# Reading an antibody interface on Aphanomyces thioredoxin

The target is thioredoxin from Aphanomyces, a small protein of a family known for thiol-disulfide exchange. The binder is an antibody Fv, its heavy and light chains each numbered sequentially rather than by an antibody scheme.

Target sequence: MTVHEKAFESAADFKAEITKPEYNDKLIIVDFTATWCGPCQAIKPALHDLATAEAGVVFFAIDVDDSDGASGELGISAMPTFHAYKNGNKVGEVVGASIDKLKALVATHK

Starting Fv: VH: EVQLQQSGAELVKPGASVKLSCTASGFPIKNHFMHWVKQRPEQGLEWIGRIHIGLGLIKYDPKFQGKATITADTSSNTAYLQLSSLTSEDTAVYYCARLGLRGYWGQGTTLTVSS VL: DIVLTQSQKFMSTSVGDRVSVTCKASQNIYKNLAWYQQKPGQSPKALIYSATNRYSGVPDRFTGSGSGTDFTLTISNVQSEDLAEYFCQQSYSVPRTFGGGTKLEIK

Here is the predicted structure of the unmutated complex.
Amino acid sequence: MTVHEKAFESAADFKAEITKPEYNDKLIIVDFTATWCGPCQAIKPALHDLATAEAGVVFFAIDVDDSDGASGELGISAMPTFHAYKNGNKVGEVVGASIDKLKALVATHK
Amino acid sequence: EVQLQQSGAELVKPGASVKLSCTASGFPIKNHFMHWVKQRPEQGLEWIGRIHIGLGLIKYDPKFQGKATITADTSSNTAYLQLSSLTSEDTAVYYCARLGLRGYWGQGTTLTVSS
Amino acid sequence: DIVLTQSQKFMSTSVGDRVSVTCKASQNIYKNLAWYQQKPGQSPKALIYSATNRYSGVPDRFTGSGSGTDFTLTISNVQSEDLAEYFCQQSYSVPRTFGGGTKLEIK
């Protein structure tokens, strides 16, 4: 599977997307990222590898320059930040570019 | 409806400082990057910098470092651009803008620096 | 700093024509490019983000294309209200930079 680039004007629009029936019972990992963020860019190959290995997990990438309102409403204050959602609810997060912590989060909730 | 309302035209003397304002309606500025852009007829558009209070981010173009100070006040939903040690090179139209998924620009503030 | 070059400073066209405005970046910026329209006496208006995506409310006759270093804004079926200056802007790095602009005149 790939990491799907998504953009949302608001947290409400984001919430509407992650509650669609196509995501029922699936873990959604959201990468809050920016092109100017070195650690954000450095982790992307490993994130892509994880997305390929975890075919049942949905991966989004949200650029905070495009989705600044949604990111701010969702409480993002450091880059990168990863959120985990399942059935519309936040079930975990990783702040910072740690692929090992992200793999553990995925293993816990998948 | 989203609107960015900028303060009125300024005529100031060299060496002074000025503080331009940009009041937003229709959205809380703490959740958006608020950008400032300088426009002169022969120089085009120059990005000054931006602030995002919620993300804790502020950045300037290096050539405006020391010239420009960008701040924001969430209680009045207003972003500010302060320009110091004014010279004739600071004569321009200054825009505030929100440039995320939807691009909104204020109407511009004309600053004239004249002895 | 990333330099954006709009090699055509002026273009003239007629209502109903198709016109293309080009923008070249000094390095790979992937698809991190926006297009703006500034009509005489007005503030800029956003047209395109991420090289190809129209902002809400922008007519579909405005099309963005390209990636990497070469980008194009195409206006099909040009209308009299398209009289404006068109700027590209990169969103890949800080400081943000703009192209020098292309003024479109409508005969």

The site is mostly loops, with a short helical stretch. It offers acidic side chains (Glu9, Asp65, Asp66, Asp68), nonpolar ones (Trp36, Val64, Ile76), and exposed backbone at Gly69 and Gly72. Binder residues are labelled heavy or light throughout; unlabelled numbered residues belong to the target.

Each candidate is compared with the parent sequence, the best design up to that point. All structures and outcomes here are computed predictions, untested by experiment.

## Tyrosine in place of heavy His32, valine in place of heavy Gly54

The histidine hydrogen-bonds to Asp68 and lies against it and Gly69, while the glycine only grazes Ile76 and Ser77.

This candidate is predicted to bind better and becomes the parent sequence. Tyrosine keeps the packing without the hydrogen bond, and valine settles on Gly72. Covering exposed helix backbone may help, though neither swap is tested alone.

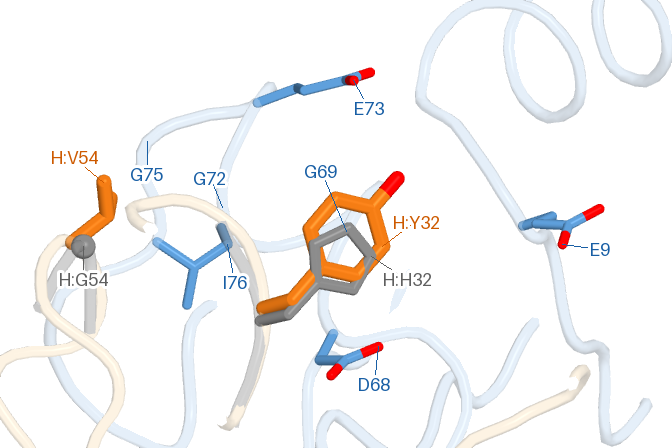
Heavy Tyr32 and heavy Val54 near Asp68, Gly69 and Gly72, with old side chains gray, new ones orange and target residues blue. The close-ups each come from a single predicted structure, whose polar contacts are dashed; the discussion ignores those that don't recur across predictions.

## Leucine in place of heavy Phe33, phenylalanine in place of heavy Leu55

Heavy Phe33 rests on Asp65 and Asp68, also bonding to the latter through its backbone. Heavy Leu55 sits against Val64 and Ile76.

Predicted affinity decreases. Leucine preserves its predecessor's contacts and the new ring adds Ser77 and Met79, but heavy Asn31 and heavy His52 lose hydrogen bonds to the target's backbone, and heavy Val54 leaves Gly72. The reshaped side chains may unseat their neighbours.

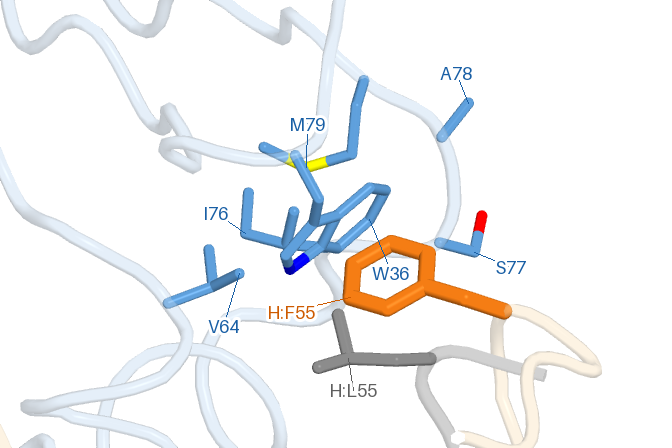
Phenylalanine in place of heavy Leu55, near Val64, Ile76 and Met79.

## Threonine in place of heavy Asn31, leucine in place of heavy Tyr32, glycine in place of light Arg96

The asparagine makes a backbone-to-backbone hydrogen bond with Gly69 and touches Gly72 and Glu73. The tyrosine covers Asp68 and Gly69, and the arginine forms a salt bridge with Asp65.

The candidate is predicted to bind far worse, and cannot be placed reliably on the target. Glycine cannot pair with Asp65, a plausible cost, but the three swaps are confounded.

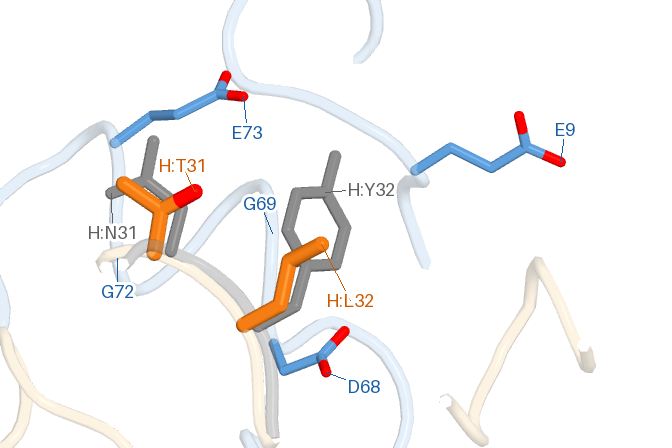
Heavy Thr31 and heavy Leu32, shown with Asp68, Gly69 and Gly72.

## Asparagine in place of light Ser50, isoleucine in place of light Ser91

Both serines are marginal: the first skims Asp66, the second Thr35 and Asp65.

The pair lowers predicted affinity. Asparagine finds no lasting partner and isoleucine merely brushes Asp66. Such faint contacts do little to explain the loss.

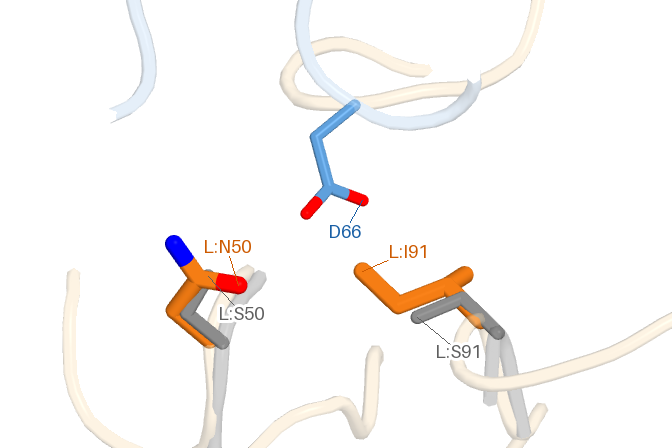
Light Asn50 and light Ile91 near Asp66, with the old binder overlaid on the new pose.

## Threonine in place of heavy Asn31, asparagine in place of light Ser91

Heavy Asn31 bonds to the Gly69 backbone and meets Gly72 and Glu73; light Ser91 has only its faint contacts with Thr35 and Asp65.

This candidate is predicted to bind worse. Threonine reproduces the old contacts, and the new asparagine grazes Asp65 and Asp66, so the contacts offer no clear cause.

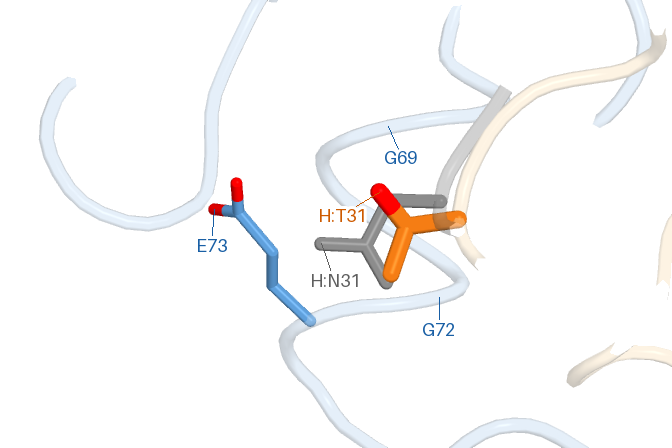
Threonine in place of heavy Asn31, beside Gly69, Gly72 and Glu73.

## Lysine in place of heavy Arg98, arginine in place of heavy Leu99, isoleucine in place of heavy Leu101

All three lie in CDR-H3, the third heavy binding loop. Heavy Arg98 pairs with Glu9, heavy Leu99 skims Asp65, and heavy Leu101 leans on Glu9.

Predicted affinity decreases sharply, and no trustworthy pose emerges. Extra positive charge is evidently no guarantee against an acidic surface; the swaps may disturb the loop's shape.

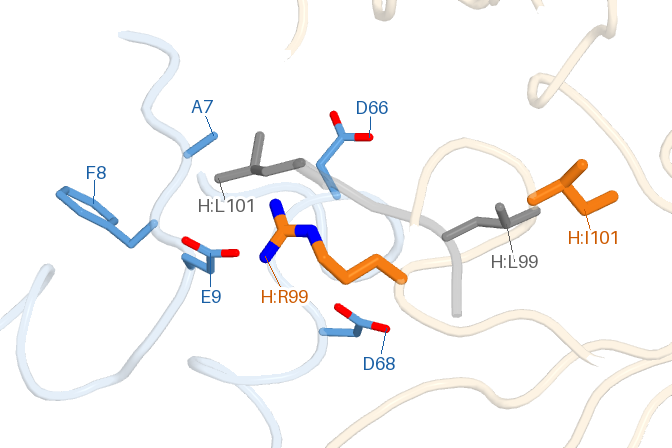
Heavy Arg99 and heavy Ile101 overlaid on the parent sequence's pose, near Glu9, Asp66 and Asp68.

## Lysine in place of heavy Asn31, valine in place of heavy Leu101

The asparagine holds the Gly69 backbone and touches Gly72 and Glu73, while the leucine contacts Glu9.

The result is predicted to bind worse. Yet lysine gains a salt bridge with Glu73, and valine adds packing on Ala7 and Asp66 plus a backbone bond to Asp66. Losing the Gly72 contact and heavy His52's bond to Asp68 may outweigh these, since exposed salt bridges often contribute little.

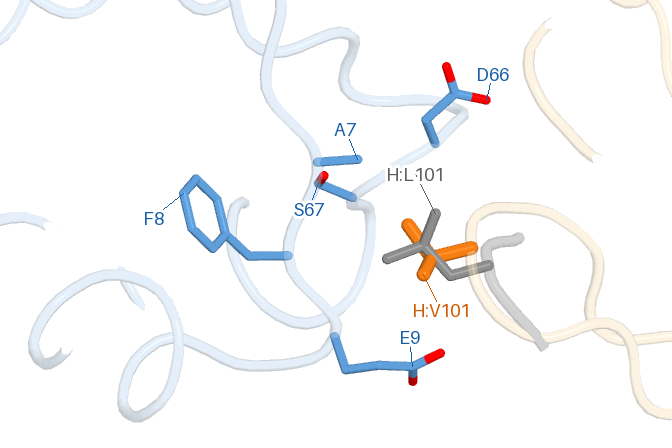
Valine in place of heavy Leu101, near Ala7, Glu9 and Asp66.

## Methionine in place of heavy Leu55, isoleucine in place of light Val94

The leucine packs against Val64 and Ile76; the valine has no consistent target contact.

Predicted affinity increases, and both swaps enter the parent sequence. Flexible methionine additionally reaches Asp68 and Ser71, while isoleucine, one carbon larger than valine, meets Trp36. Heavy Asn31 slips off Gly72. Either addition could supply useful nonpolar burial.

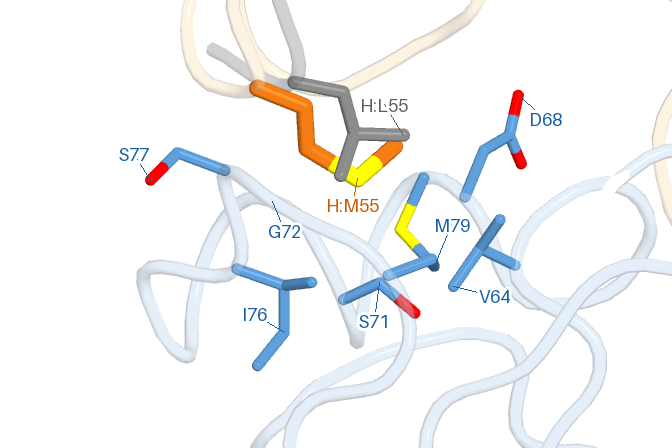
Methionine in place of heavy Leu55, among Val64, Ser71 and Ile76.

## Glutamine in place of heavy Tyr32, proline in place of heavy Arg50, leucine in place of light Asn32

The tyrosine lies over Asp68 and Gly69, the arginine pairs with Asp65, and the asparagine grazes Thr35.

This candidate is predicted to bind much worse, and its pose shifts. Glutamine and leucine make only glancing contacts, proline no steady ones, and the bonds to the Gly69 and Asp68 backbones from heavy Asn31 and heavy His52 disappear. Proline may distort its strand, although the lost ring and salt bridge are also suspects.

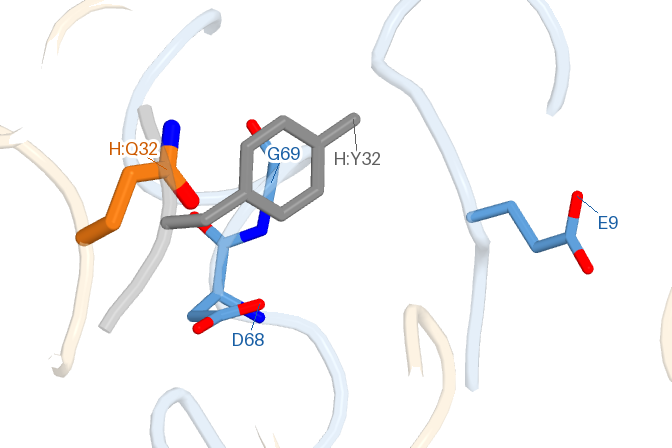
Glutamine in place of heavy Tyr32, near Asp68 and Gly69.

## Phenylalanine in place of both heavy Asn31 and heavy Arg50

Here the asparagine supplies the backbone bond to Gly69, and the arginine a salt bridge to Asp65.

The candidate is predicted to bind better and takes over as the parent sequence. Heavy Phe31 lies on Gly72, heavy Phe50 on Trp36, and heavy Phe33 now reaches Trp36 and Val64. Both old bonds vanish, as does heavy His52's to Asp68. Nonpolar packing seems to more than compensate, and this salt bridge is dispensable here.

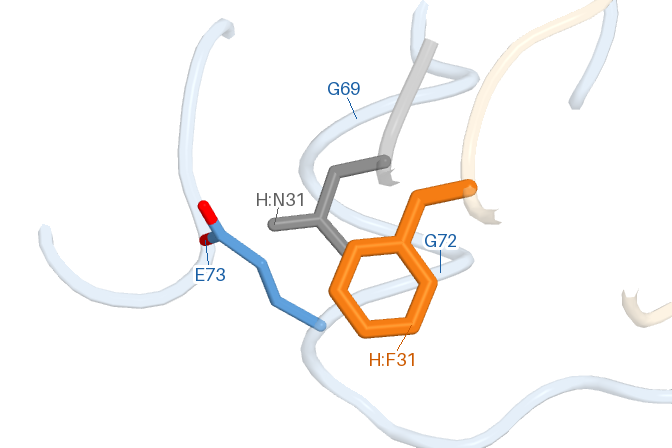
Phenylalanine in place of heavy Asn31, beside Gly69, Gly72 and Glu73.

## Glutamine in place of heavy Met55, glycine in place of light Tyr92, tyrosine in place of light Ile94

The methionine touches Val64, Ile76 and Ser77. The tyrosine packs on Thr35 and bonds to it through its backbone, and the isoleucine meets Trp36.

Predicted affinity falls steeply. Glutamine retains only Ser77, and glycine only the backbone bond. Light Tyr94 touches Trp36 and hydrogen-bonds to Asp65, but heavy Phe50 loses Trp36. Thinner packing in several places probably outweighs one new bond.

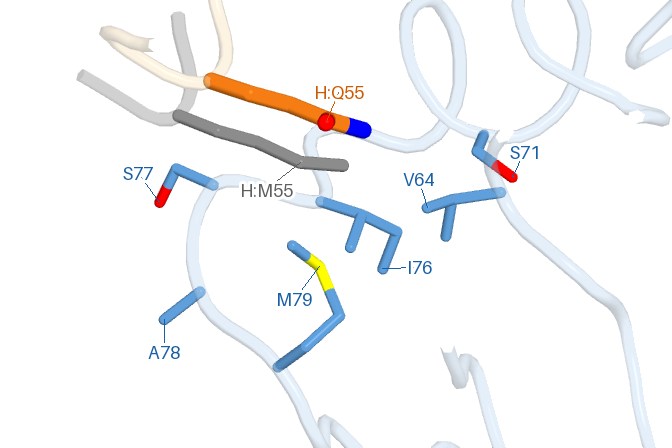
Glutamine in place of heavy Met55, near Val64, Ile76 and Ser77.

## Leucine in place of heavy Met55, alanine in place of heavy Gly103, proline in place of light Asn32

The methionine spans Val64, Ile76 and Ser77. The glycine has no regular partner, and the asparagine skims Thr35 and Asp63.

Predicted affinity increases, so all three are carried forward. Leucine covers Val64 and Ile76; alanine and proline make no steady contact. Heavy Phe31 and heavy His52 bond to the backbones of Gly69 and Asp68, and heavy Val54 returns to Gly72, though heavy Phe33 leaves Trp36. Stiffer loops or leucine's fit might explain this reseating.

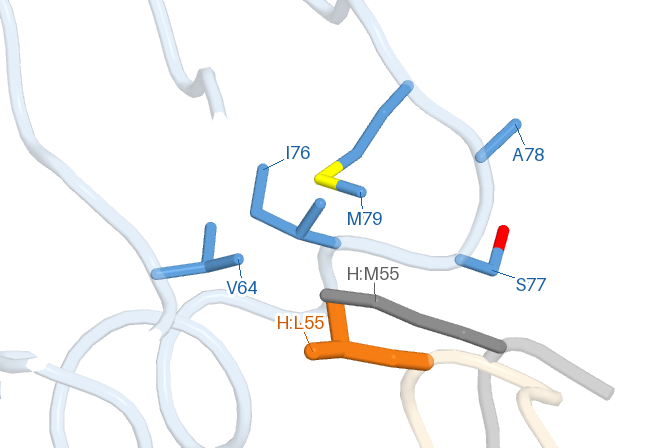
Leucine in place of heavy Met55, against Val64 and Ile76.

## Leucine in place of heavy Tyr32, arginine in place of heavy Leu55

The tyrosine covers Asp68 and Gly69, and the leucine Val64 and Ile76.

This pair is predicted to bind far worse. Leucine keeps only Asp68. Arginine hydrogen-bonds to Ser71 and the Ile76 backbone, and heavy Arg98 pairs with Asp68, but the three helix contacts just regained are lost. A charge on the nonpolar patch may be costly, as may the missing ring.

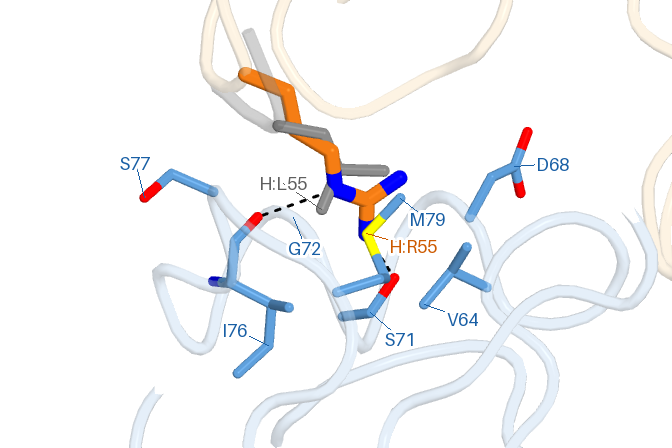
Arginine in place of heavy Leu55, near Val64, Ser71 and Ile76.

## Tryptophan in place of heavy Phe31, tyrosine in place of heavy Leu55

The phenylalanine bonds to the Gly69 backbone and lies on Gly72 and Glu73; the leucine rests on Val64 and Ile76.

Predicted affinity decreases. Tryptophan adds packing on Gly69, and tyrosine reaches Ser71 and bonds to the Val64 backbone. However, heavy Phe33 loses Val64 and heavy His52 its Asp68 bond, suggesting crowding. Both candidates with a ring at heavy position 55 have lost that bond.

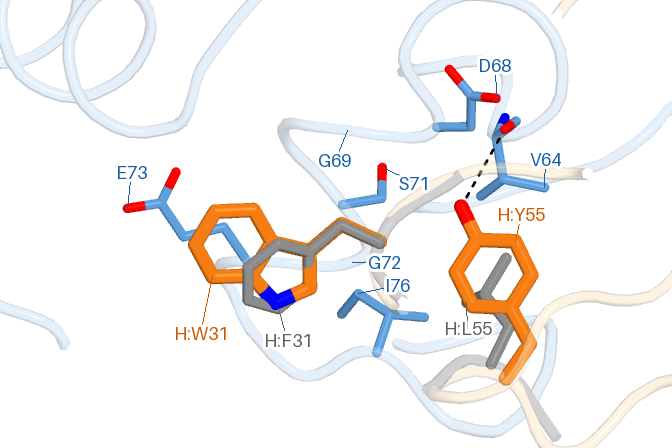
Heavy Trp31 and heavy Tyr55, with Val64, Gly69, Gly72 and Ile76.

## Aspartate in place of heavy Tyr32, methionine in place of heavy Leu55

The outgoing tyrosine sits on Asp68 and Gly69, the outgoing leucine on Val64 and Ile76.

The candidate is predicted to bind worse. Aspartate bonds to the Gly69 backbone but brings negative charge close to Asp68. Heavy His52 loses its bond, and heavy Arg102 its salt bridge with Glu9. Repulsion is the likelier cause, since methionine keeps the packing and has served in an earlier parent sequence.

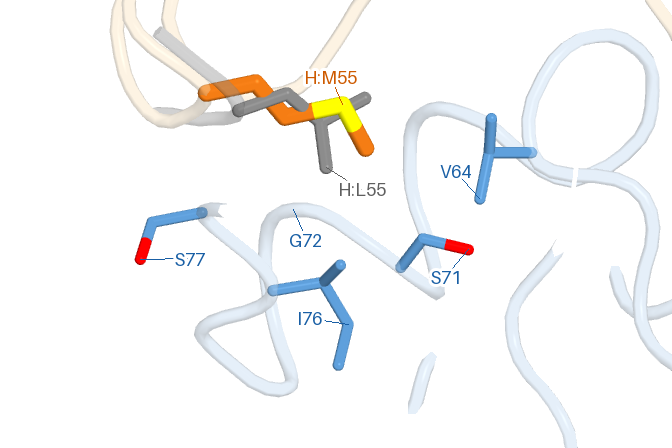
Methionine in place of heavy Leu55, beside Val64, Ile76 and Ser77.

## Asparagine in place of heavy Phe31, histidine in place of heavy Tyr32

These swaps restore the starting residues. The outgoing pair covers Asp68, Gly69, Gly72 and Glu73, with a backbone bond to Gly69.

Predicted affinity is essentially unchanged, and the parent sequence stays. Asparagine keeps the backbone bond and Gly72, while histidine hydrogen-bonds to Asp68. The earlier gains may therefore owe more to the accompanying swaps, heavy Val54 and heavy Phe50, although the background has changed.

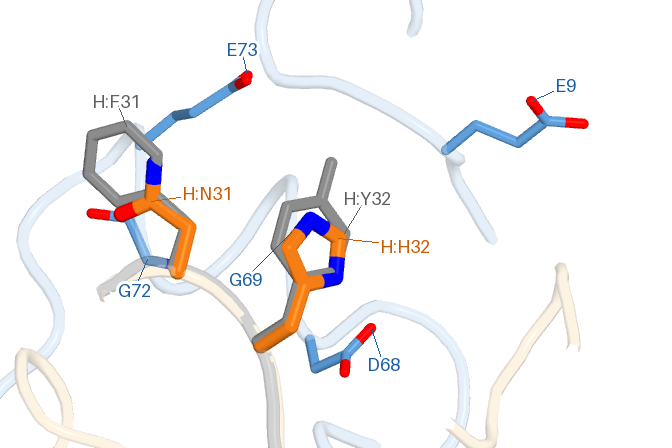
Heavy Asn31 and heavy His32, near Asp68, Gly69 and Gly72.

## Asparagine in place of heavy Phe33, glutamine in place of heavy Phe50

The first ring packs on Val64, Asp65 and Asp68, and its backbone bonds to Asp68. The second contacts Trp36.

With both replaced, the design is predicted to bind worse. Asparagine keeps the backbone bond and adds one to Asp65, which glutamine scarcely reaches, and heavy Lys59 meets Trp36. Amides seem poor substitutes for the rings' broad packing.

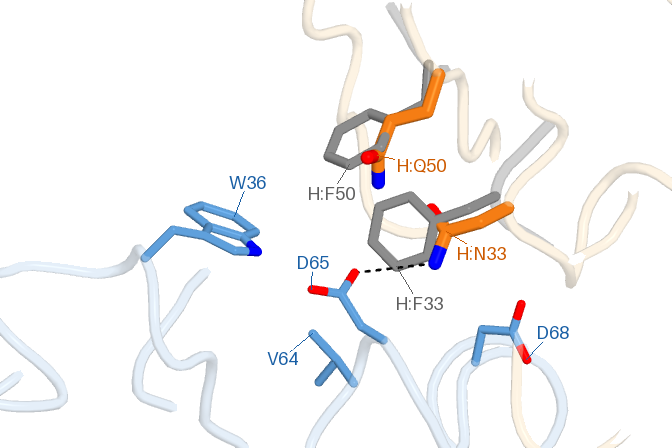
Heavy Asn33 and heavy Gln50, with Trp36, Val64, Asp65 and Asp68.

## Lysine in place of heavy His52, asparagine in place of light Ser91

The histidine hydrogen-bonds to the Asp68 backbone; the serine grazes Thr35, Trp36 and Asp65.

The candidate is predicted to bind about as well, and is not adopted. Lysine keeps the bond and adds Ser71, while asparagine remains marginal. Heavy Phe33 and heavy Leu55 gain packing, but heavy Phe31 and heavy Phe33 lose backbone bonds and heavy Val54 leaves Gly72. The changes appear to cancel.

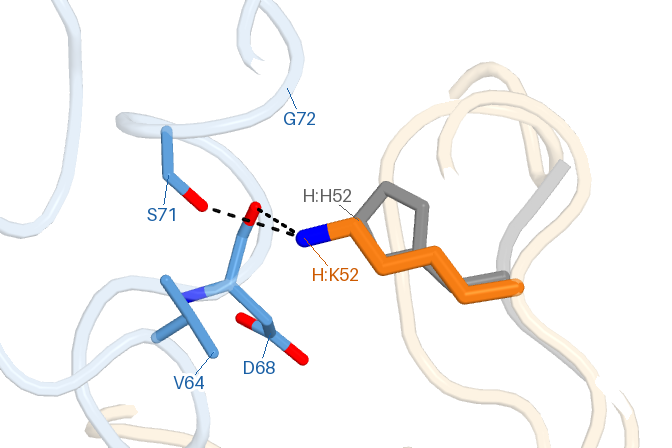
Lysine in place of heavy His52, near Asp68 and Ser71.

## What this target wants from a binder

The best design is the parent sequence that introduced heavy Ala103 and light Pro32. It also differs from the start at heavy Phe31, heavy Tyr32, heavy Phe50, heavy Val54 and light Ile94. It is predicted to bind far better than the starting Fv, with a confidently modelled interface.

Final Fv: VH: EVQLQQSGAELVKPGASVKLSCTASGFPIKFYFMHWVKQRPEQGLEWIGFIHIVLGLIKYDPKFQGKATITADTSSNTAYLQLSSLTSEDTAVYYCARLGLRAYWGQGTTLTVSS VL: DIVLTQSQKFMSTSVGDRVSVTCKASQNIYKPLAWYQQKPGQSPKALIYSATNRYSGVPDRFTGSGSGTDFTLTISNVQSEDLAEYFCQQSYSIPRTFGGGTKLEIK

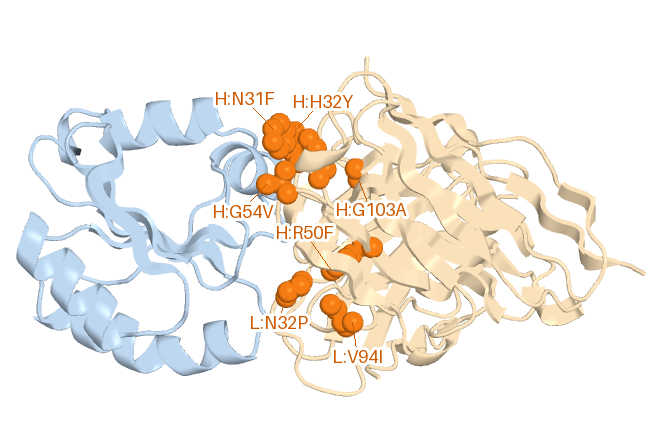
The final complex, with the target pale blue, the binder pale orange and side chains that differ from the start as orange spheres.

The predictions favor nonpolar packing on this acidic site: rings at heavy positions 33 and 50 against Val64 and Trp36, with heavy Leu57 and light Ile94 also on Trp36, and leucine or methionine at heavy 55 for Val64 and Ile76. Along the helix, they favor heavy Val54 on Gly72, a hydrogen-bond donor at heavy 52 for the Asp68 backbone, and either phenylalanine and tyrosine or asparagine and histidine at heavy 31 and 32.

The best design also retains two salt bridges, heavy Arg102 to Glu9 and light Arg96 to Asp65, along with heavy Leu101 on Ala7, Phe8, Glu9 and Asp66, and light Tyr92 on Thr35.

The predictions disfavor an acid or a non-ring side chain at heavy 32, aromatic or polar residues at heavy 55, and extensive reworking of CDR-H3. Every swap came with others, so these are inferences from combinations, but added contacts repeatedly fail to raise predicted affinity when neighbours lose their hold on the helix.